A phenylalanine on one of the target's strands lay in the middle of the site, with other aromatic and aliphatic side chains around it and charged residues toward the edges. The target was an oligo-1,6-glucosidase from a bioreactor metagenome, possibly just one domain of it, and the binder was a 126-residue nanobody. Every structure and every effect on binding described here was predicted by a model, not measured.

Target sequence: MSHYKHLIRLRKAQPVYAEGTFELILKNHPQVFAYLRKSDTKQVLVLTNLSRNPCQVDLPTRVANKKWQLLSTNTADMPAVAKRLQMQPYDAWVFEEIG

Starting nanobody: QVQLVESGGGLVQAGDSLRLSCAASGRISSDYLLAWFRQAPGKEREFVAAIPWGVDSAYYADSVRGRFTISKDNAKNTVNLRMNSLKSEDTAIYYCAAVDLLRPFPLLNPGDYDYWGQGTQVTVSS

Predicted starting complex, target first:
């Protein structure tokens, strides 16, 4: 069964992060690949549920307490960052820090 | 520029093990993600496993979790896939792929990967 969903790109500001750093998060989560892309002024949060099963994600407080806007998603539900998130099968989300 | 060459494919029986290797040429920075995809006849390429070059965390599709192990050898510039308990549904061409994580992207879309090997056939007979 195909698990690919089309990515919906909501914004185009990607090149600014080329000079930033990579930080893996949620290292203990068996289903979710998640990381931060950081520059001096902004962060991007990427989350992908690699499983056909829904799952819960508990974000680190330092991540959850920031303000985020959705850059890209493969779901119509328009997710938002919260301390606890519900991800459906194969959900893939990219958020950019605002403010 | 990165070039990728897969090896280790073959014909095996269900329940057997097989080890694939992907040799990378060129410079691979710690910000790269290396992955295995596979394509069964008549189907689209699908994600199998991935490992960031700079860390030891590995990621797997559900269909292979617990049976397949992705690993890397930074000194040899290789990424490996040990496949245990093979099933007929694992029959596919297996591709090594790479992408630079300096840009955000979802892991599962083959169209977001910049570099691909030519593939190695794995056939699992019942």
């Amino acid at each position: 069964m195909s698990h690919y969903k089309h990515l919906i790109r909501l914004r185009k500001a990607q090149p600014v992060y080329a000079e930033g750093t990579f930080e893996l998060i949620l290292k203990n989560h068996p289903q979710v690949f998640a990381y931060l892309r950081k520059s001096d002024t902004k962060q991007v949060l990427v989350l992908t549920n690699l499983s056909r099963n829904p799952c819960q994600v508990d974000l680190p407080t330092r991540v959850a307490n920031k303000k985020w806007q959705l850059l890209s998603t493969n779901t119509a539900d328009m997710p938002a960052v919260a301390k606890r998130l519900q991800m459906q099968p194969y959900d893939a989300w990219v958020f950019e820090e605002i403010g | 520029q990165v070039q990728l060459v897969e090896s280790g494919g073959g014909l095996v029986q269900a329940g057997d093990s097989l080890r694939l290797s992907c040799a990378a040429s060129g410079r691979i920075s710690s910000d790269y993600l290396l992955a295995w995809f596979r394509q069964a006849p008549g189907k689209e390429r699908e994600f199998v496993a991935a490992i960031p070059w700079g860390v030891d965390s590995a990621y797997y599709a559900d269909s292979v979790r617990g049976r397949f192990t992705i690993s890397k050898d930074n000194a040899k510039n290789t990424v490996n896939l040990r496949m245990n308990s093979l099933k007929s549904e694992d029959t596919a061409i297996y591709y090594c792929a790479a992408v630079d994580l300096l840009r955000p992207f979802p892991l599962l879309n083959p169209g977001d990967y910049d570099y691909w090997g030519q593939g190695t056939q794995v056939t699992v007979s019942s």

Residues were numbered sequentially along each chain, without an antibody numbering scheme, and all mutations were in the binder. At the start, Y59 in CDR2 and L101 and L107 in CDR3 surrounded that phenylalanine, target F33, while framework D62 formed a salt bridge with target R52. Each mutant was built on and compared with the working design, the best one so far.

The first mutant, V55I/L108R, scored far below the start. V55 in CDR2 had only grazed target L24, whereas L108 in CDR3 had packed against target Y4, T48, L50 and Y90. No reliable pose emerged. A charge in that largely nonpolar pocket was the likelier cause, though the mutations were not separated.

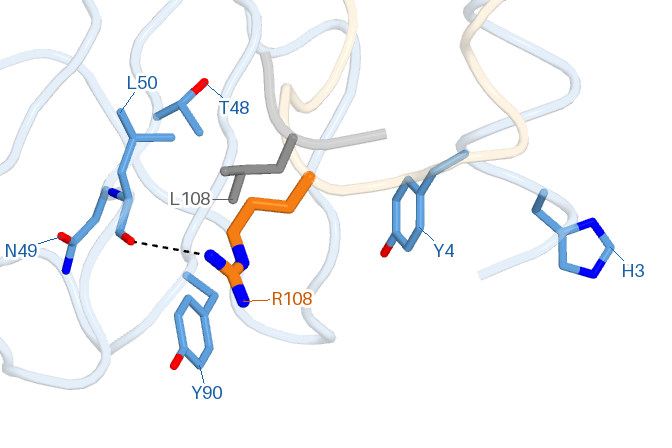
L108R beside target Y4, T48, L50 and Y90, with the old side chain gray, the new one orange and target residues blue. Dashes in these pictures mark polar contacts in a single prediction; the text counts only contacts that most of the models share.

With S57N in CDR2, predicted affinity was higher. Serine had hardly reached target L24 and K27; the longer asparagine rested on L24 and hydrogen-bonded to the K27 backbone, so added reach probably helped. Binder L33 also came into contact with target F33. This became the working design.

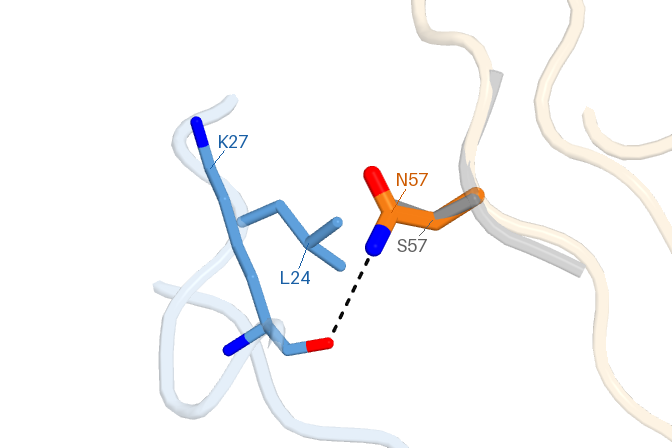
S57N with target L24 and K27.

L33D in CDR1 sent computed binding far down. The leucine had lain against target F33, and with aspartate the model could not place the binder confidently. A carboxylate presumably lost water there without gaining a polar partner.

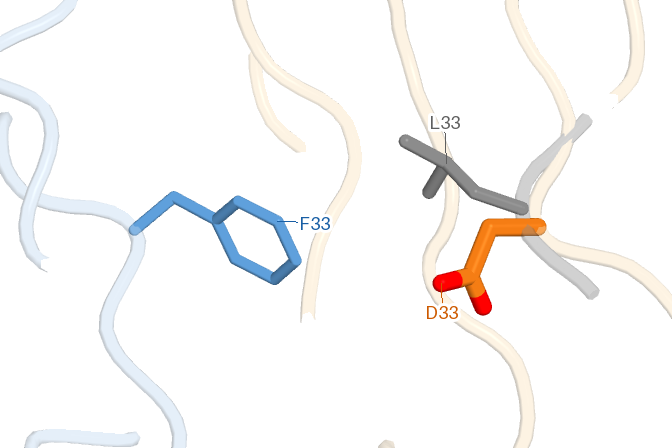
L33D, laid onto the earlier pose, with target F33.

Y59H/F105Y was expected to hurt badly. Histidine kept the tyrosine's contacts with target F33 and L50. In CDR3, F105 had made a backbone hydrogen bond to target Y35, but Y105 lay against target R9 instead, and binder L107 traded target L50 for Y35. The loop appeared to have resettled, but neither mutation could be blamed individually.

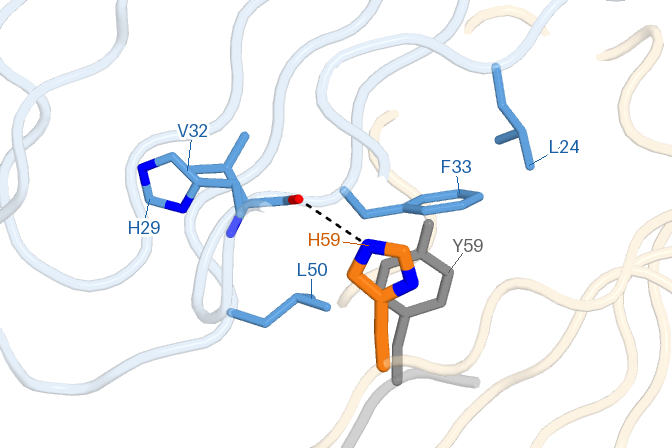
Y59H with target L24, F33 and L50.

Predicted affinity was lower for P104F/L108N, both in CDR3. Phenylalanine added target Y17 and V46 to the proline's contacts with V44 and V94. Asparagine, however, left the leucine's pocket and only brushed target Y90, while binder L33 parted from target F33. The lost packing may have outweighed the gain.

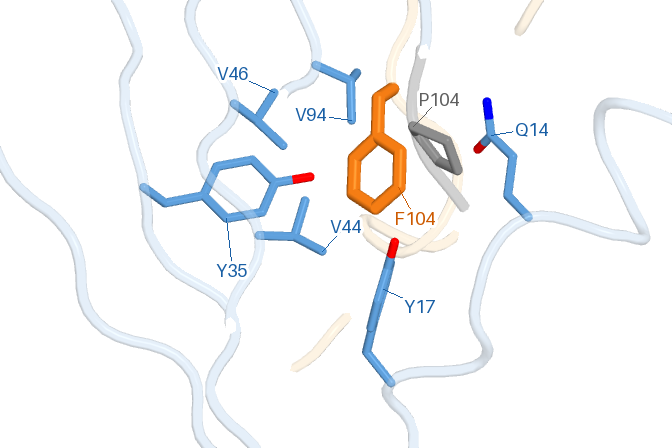
P104F with target Y17, V44, V46 and V94, the old binder laid onto the new pose.

P104L alone scored about level with the working design. Leucine kept target V44 and exchanged V94 for R37, and binder L101 gained a backbone hydrogen bond to target Y35. The changes seemed to cancel, and the mutant was not kept.

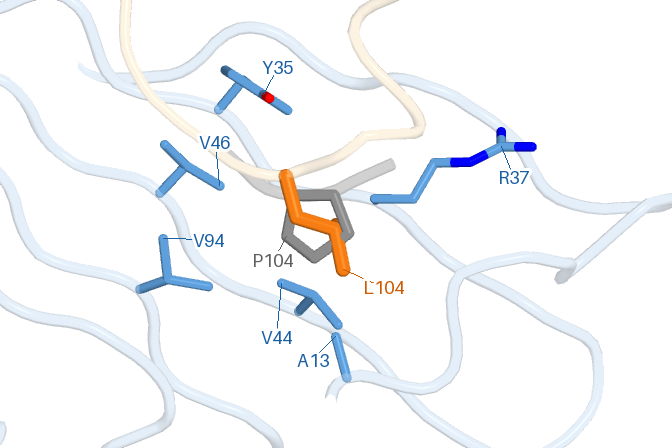
P104L with target R37, V44 and V94.

For P104L/P106S, computed binding went far up. L104 now made a backbone hydrogen bond to target R37 in place of the proline's packing. P106 had sat on target L7 and A92, whereas serine only skimmed T48 and A92. In CDR2, V55 settled on target L24, and N57 swapped its hydrogen bond to target K27 for packing. Since P104L alone had been neutral, the gain needed P106S, by itself or in combination. Proline restricts the backbone and lacks an amide hydrogen, so removing both may have let CDR3 fit the target's strands better. Both mutations were carried forward.

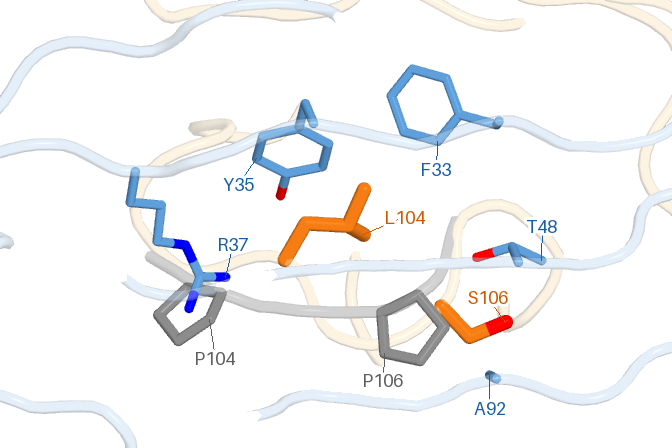
P104L/P106S with target R37, T48 and A92, the old binder laid onto the new pose.

F105Y/L107F scored far below this new working design. F105 had by now lodged among target L7, S72, T73, N74, A92 and V94; tyrosine left them for A13. F107 retained target F33 and L50 but lost the leucine's packing and backbone hydrogen bond with T48. Either larger side chain could have displaced the loop.

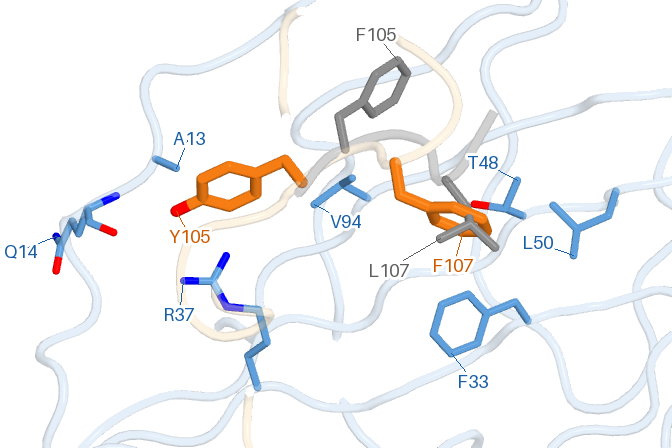
F105Y/L107F with target A13, F33, T48, L50 and V94.

L101E made predicted affinity much lower. Leucine had packed against target F22, F33 and Y35, with backbone hydrogen bonds to Y35 and R37. Glutamate kept only the F22 contact and the Y35 bond, and binder L104 and L107 lost their backbone bonds too. The aromatic patch probably suited a charge poorly.

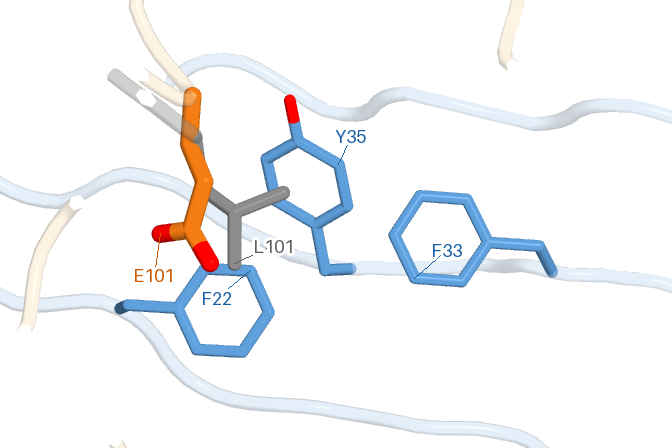
L101E with target F22, F33 and Y35.

Computed binding also went far down with L104R. The backbone hydrogen bond moved from target R37 to Y35, and binder L107 lost its hold on target T48. Repulsion from R37 may have pushed the loop out of register.

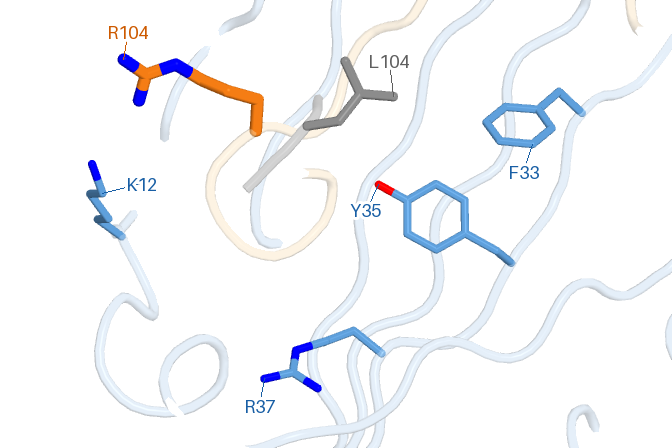
L104R with target Y35 and R37.

L101P/L107V was expected to hurt. Proline stayed on target F22 and Y35 but gave up F33 and the bond to R37. The shorter valine kept target F33 and T48, losing L50 and the T48 backbone bond. Both remained nonpolar, which suggested that shape and backbone pairing mattered too.

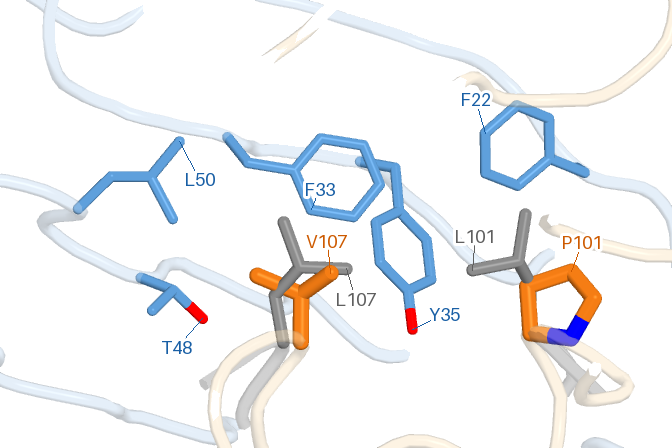
L101P/L107V with target F22, F33, Y35, T48 and L50.

L101W scored far below the working design. Tryptophan touched all of the leucine's aromatic partners and added target L24, yet the backbone bonds from binder positions 101, 102 and 104 to target R37 vanished, as did that from L107 to target T48. Its bulk seemingly held the loop off the strands.

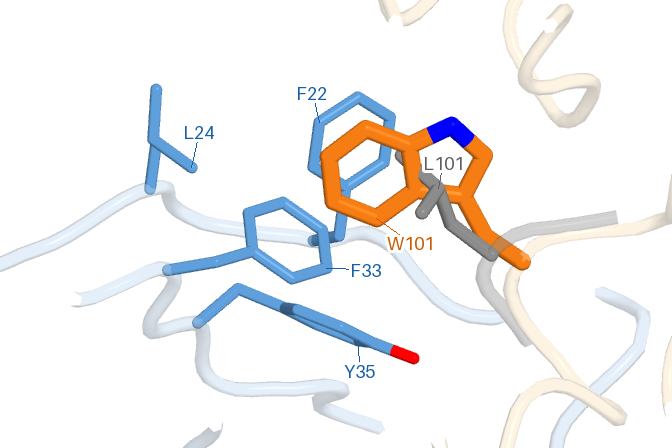
L101W with target F22, L24, F33 and Y35.

Predicted affinity was higher with G54A/F105V. In CDR2, glycine had made no lasting contact, and alanine's methyl group reached target F22. Valine kept only target V94 from the phenylalanine's broad set of neighbors. The new methyl contact, an easier fit for CDR3, or both could have been responsible. The pair joined the working design.

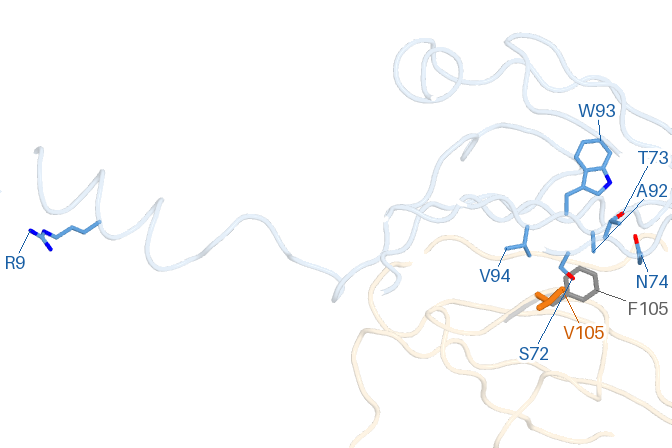
F105V with target S72, N74, A92 and V94.

L104F/L108F drove computed binding far down. F104 lay on target Y17, V44 and V94 without the leucine's bond to R37, and F108 kept target T48 and Y90 but exchanged L50 for Y4. The binder shifted, pulling A54 and V55 off target F22 and L24, perhaps to make room for the rings.

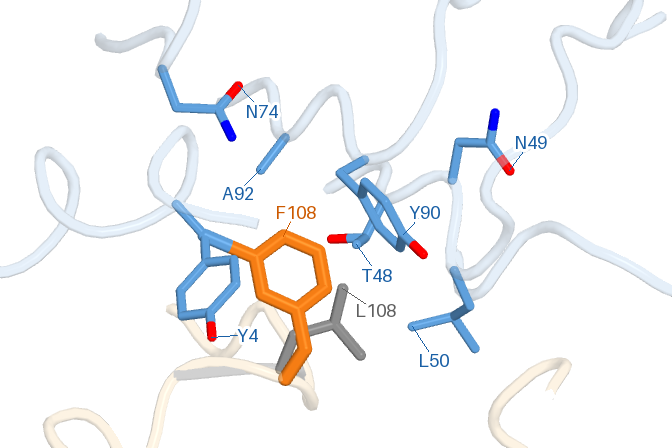
L108F with target Y4, T48, L50 and Y90, the old binder laid onto the new pose.

D31P/L33F, both in CDR1, was expected to hurt greatly. Aspartate had touched target G20 and hydrogen-bonded to the T21 backbone, whereas proline only grazed target F22. The new phenylalanine still met target F33, but the pose moved and binder L101 lost that ring. The missing hydrogen bond and the added bulk were both plausible causes.

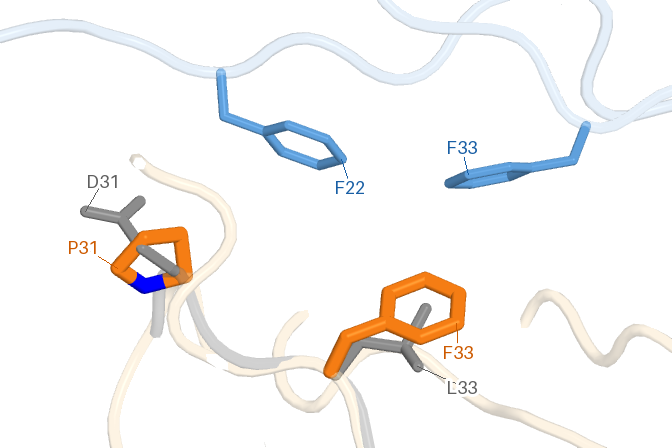
D31P/L33F with target F22 and F33, the old binder laid onto the new pose.

Y59I/S106N left predicted affinity about unchanged. Isoleucine covered target F33 and L50 as tyrosine had, suggesting that an aromatic ring was not essential. Asparagine sat more firmly than serine on target A92, but the pose shifted and binder L107 lost target L50. Neither mutation was kept.

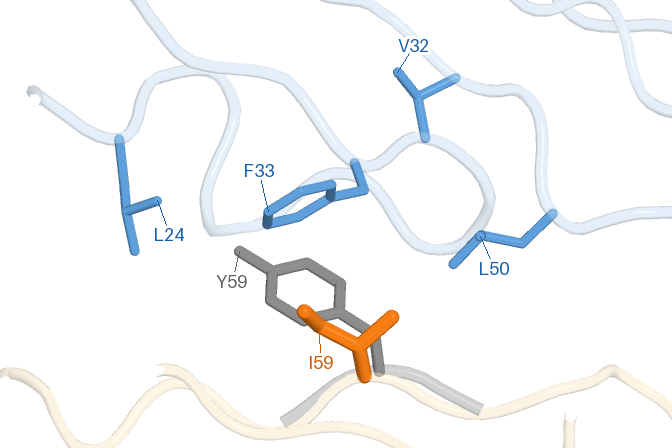
Y59I with target F33 and L50.

N57E/V105S scored roughly even with the working design. Glutamate kept target L24 and added packing on K27, while serine replaced valine's contact with target V94 by glancing ones there and nearby. Both positions may have been tolerant, or a gain may have offset a loss. The working design stayed as it was.

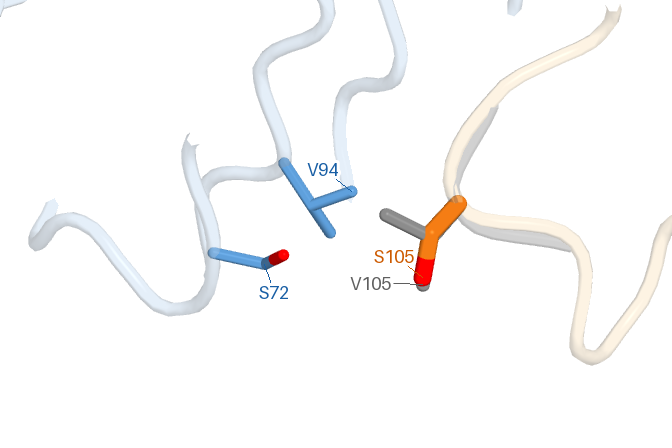
V105S with target S72 and V94.

The best design overall carried G54A/S57N/P104L/V105 in place of F105/P106S, that is, five substitutions, and it scored far above the start with a confidently predicted interface.

Final nanobody: QVQLVESGGGLVQAGDSLRLSCAASGRISSDYLLAWFRQAPGKEREFVAAIPWAVDNAYYADSVRGRFTISKDNAKNTVNLRMNSLKSEDTAIYYCAAVDLLRLVSLLNPGDYDYWGQGTQVTVSS

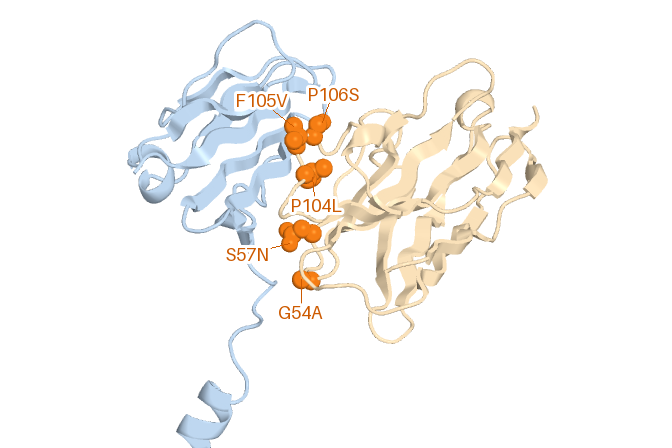
The final complex, with the target pale blue, the binder pale orange and the side chains that differ from the start as orange spheres.

For this target, the predictions favored medium-sized nonpolar side chains on the strand surface: binder L101 against target F22, F33 and Y35, L33 and L107 on target F33, and L108 among target T48, L50 and Y90. Position 59 covered target F33 and L50 with either tyrosine or isoleucine. They also favored a CDR3 without prolines at 104 and 106, whose backbone could hydrogen-bond to target Y35, R37 and T48. Leucine at 104, a small residue at 105 and a small polar one at 106 were compatible with that fit.

Around this core, the preferred design had small nonpolar residues at 54 and 55 on target F22 and L24, a polar residue longer than serine at 57, and aspartates at 31 and 62 bonding to target T21, S51 and R52. The predictions argued against charges at binder positions 33, 101 and 104, and probably 108, and against adding large rings to CDR3. Extra side-chain contacts did not pay when they came at the cost of the loop's backbone hydrogen bonds.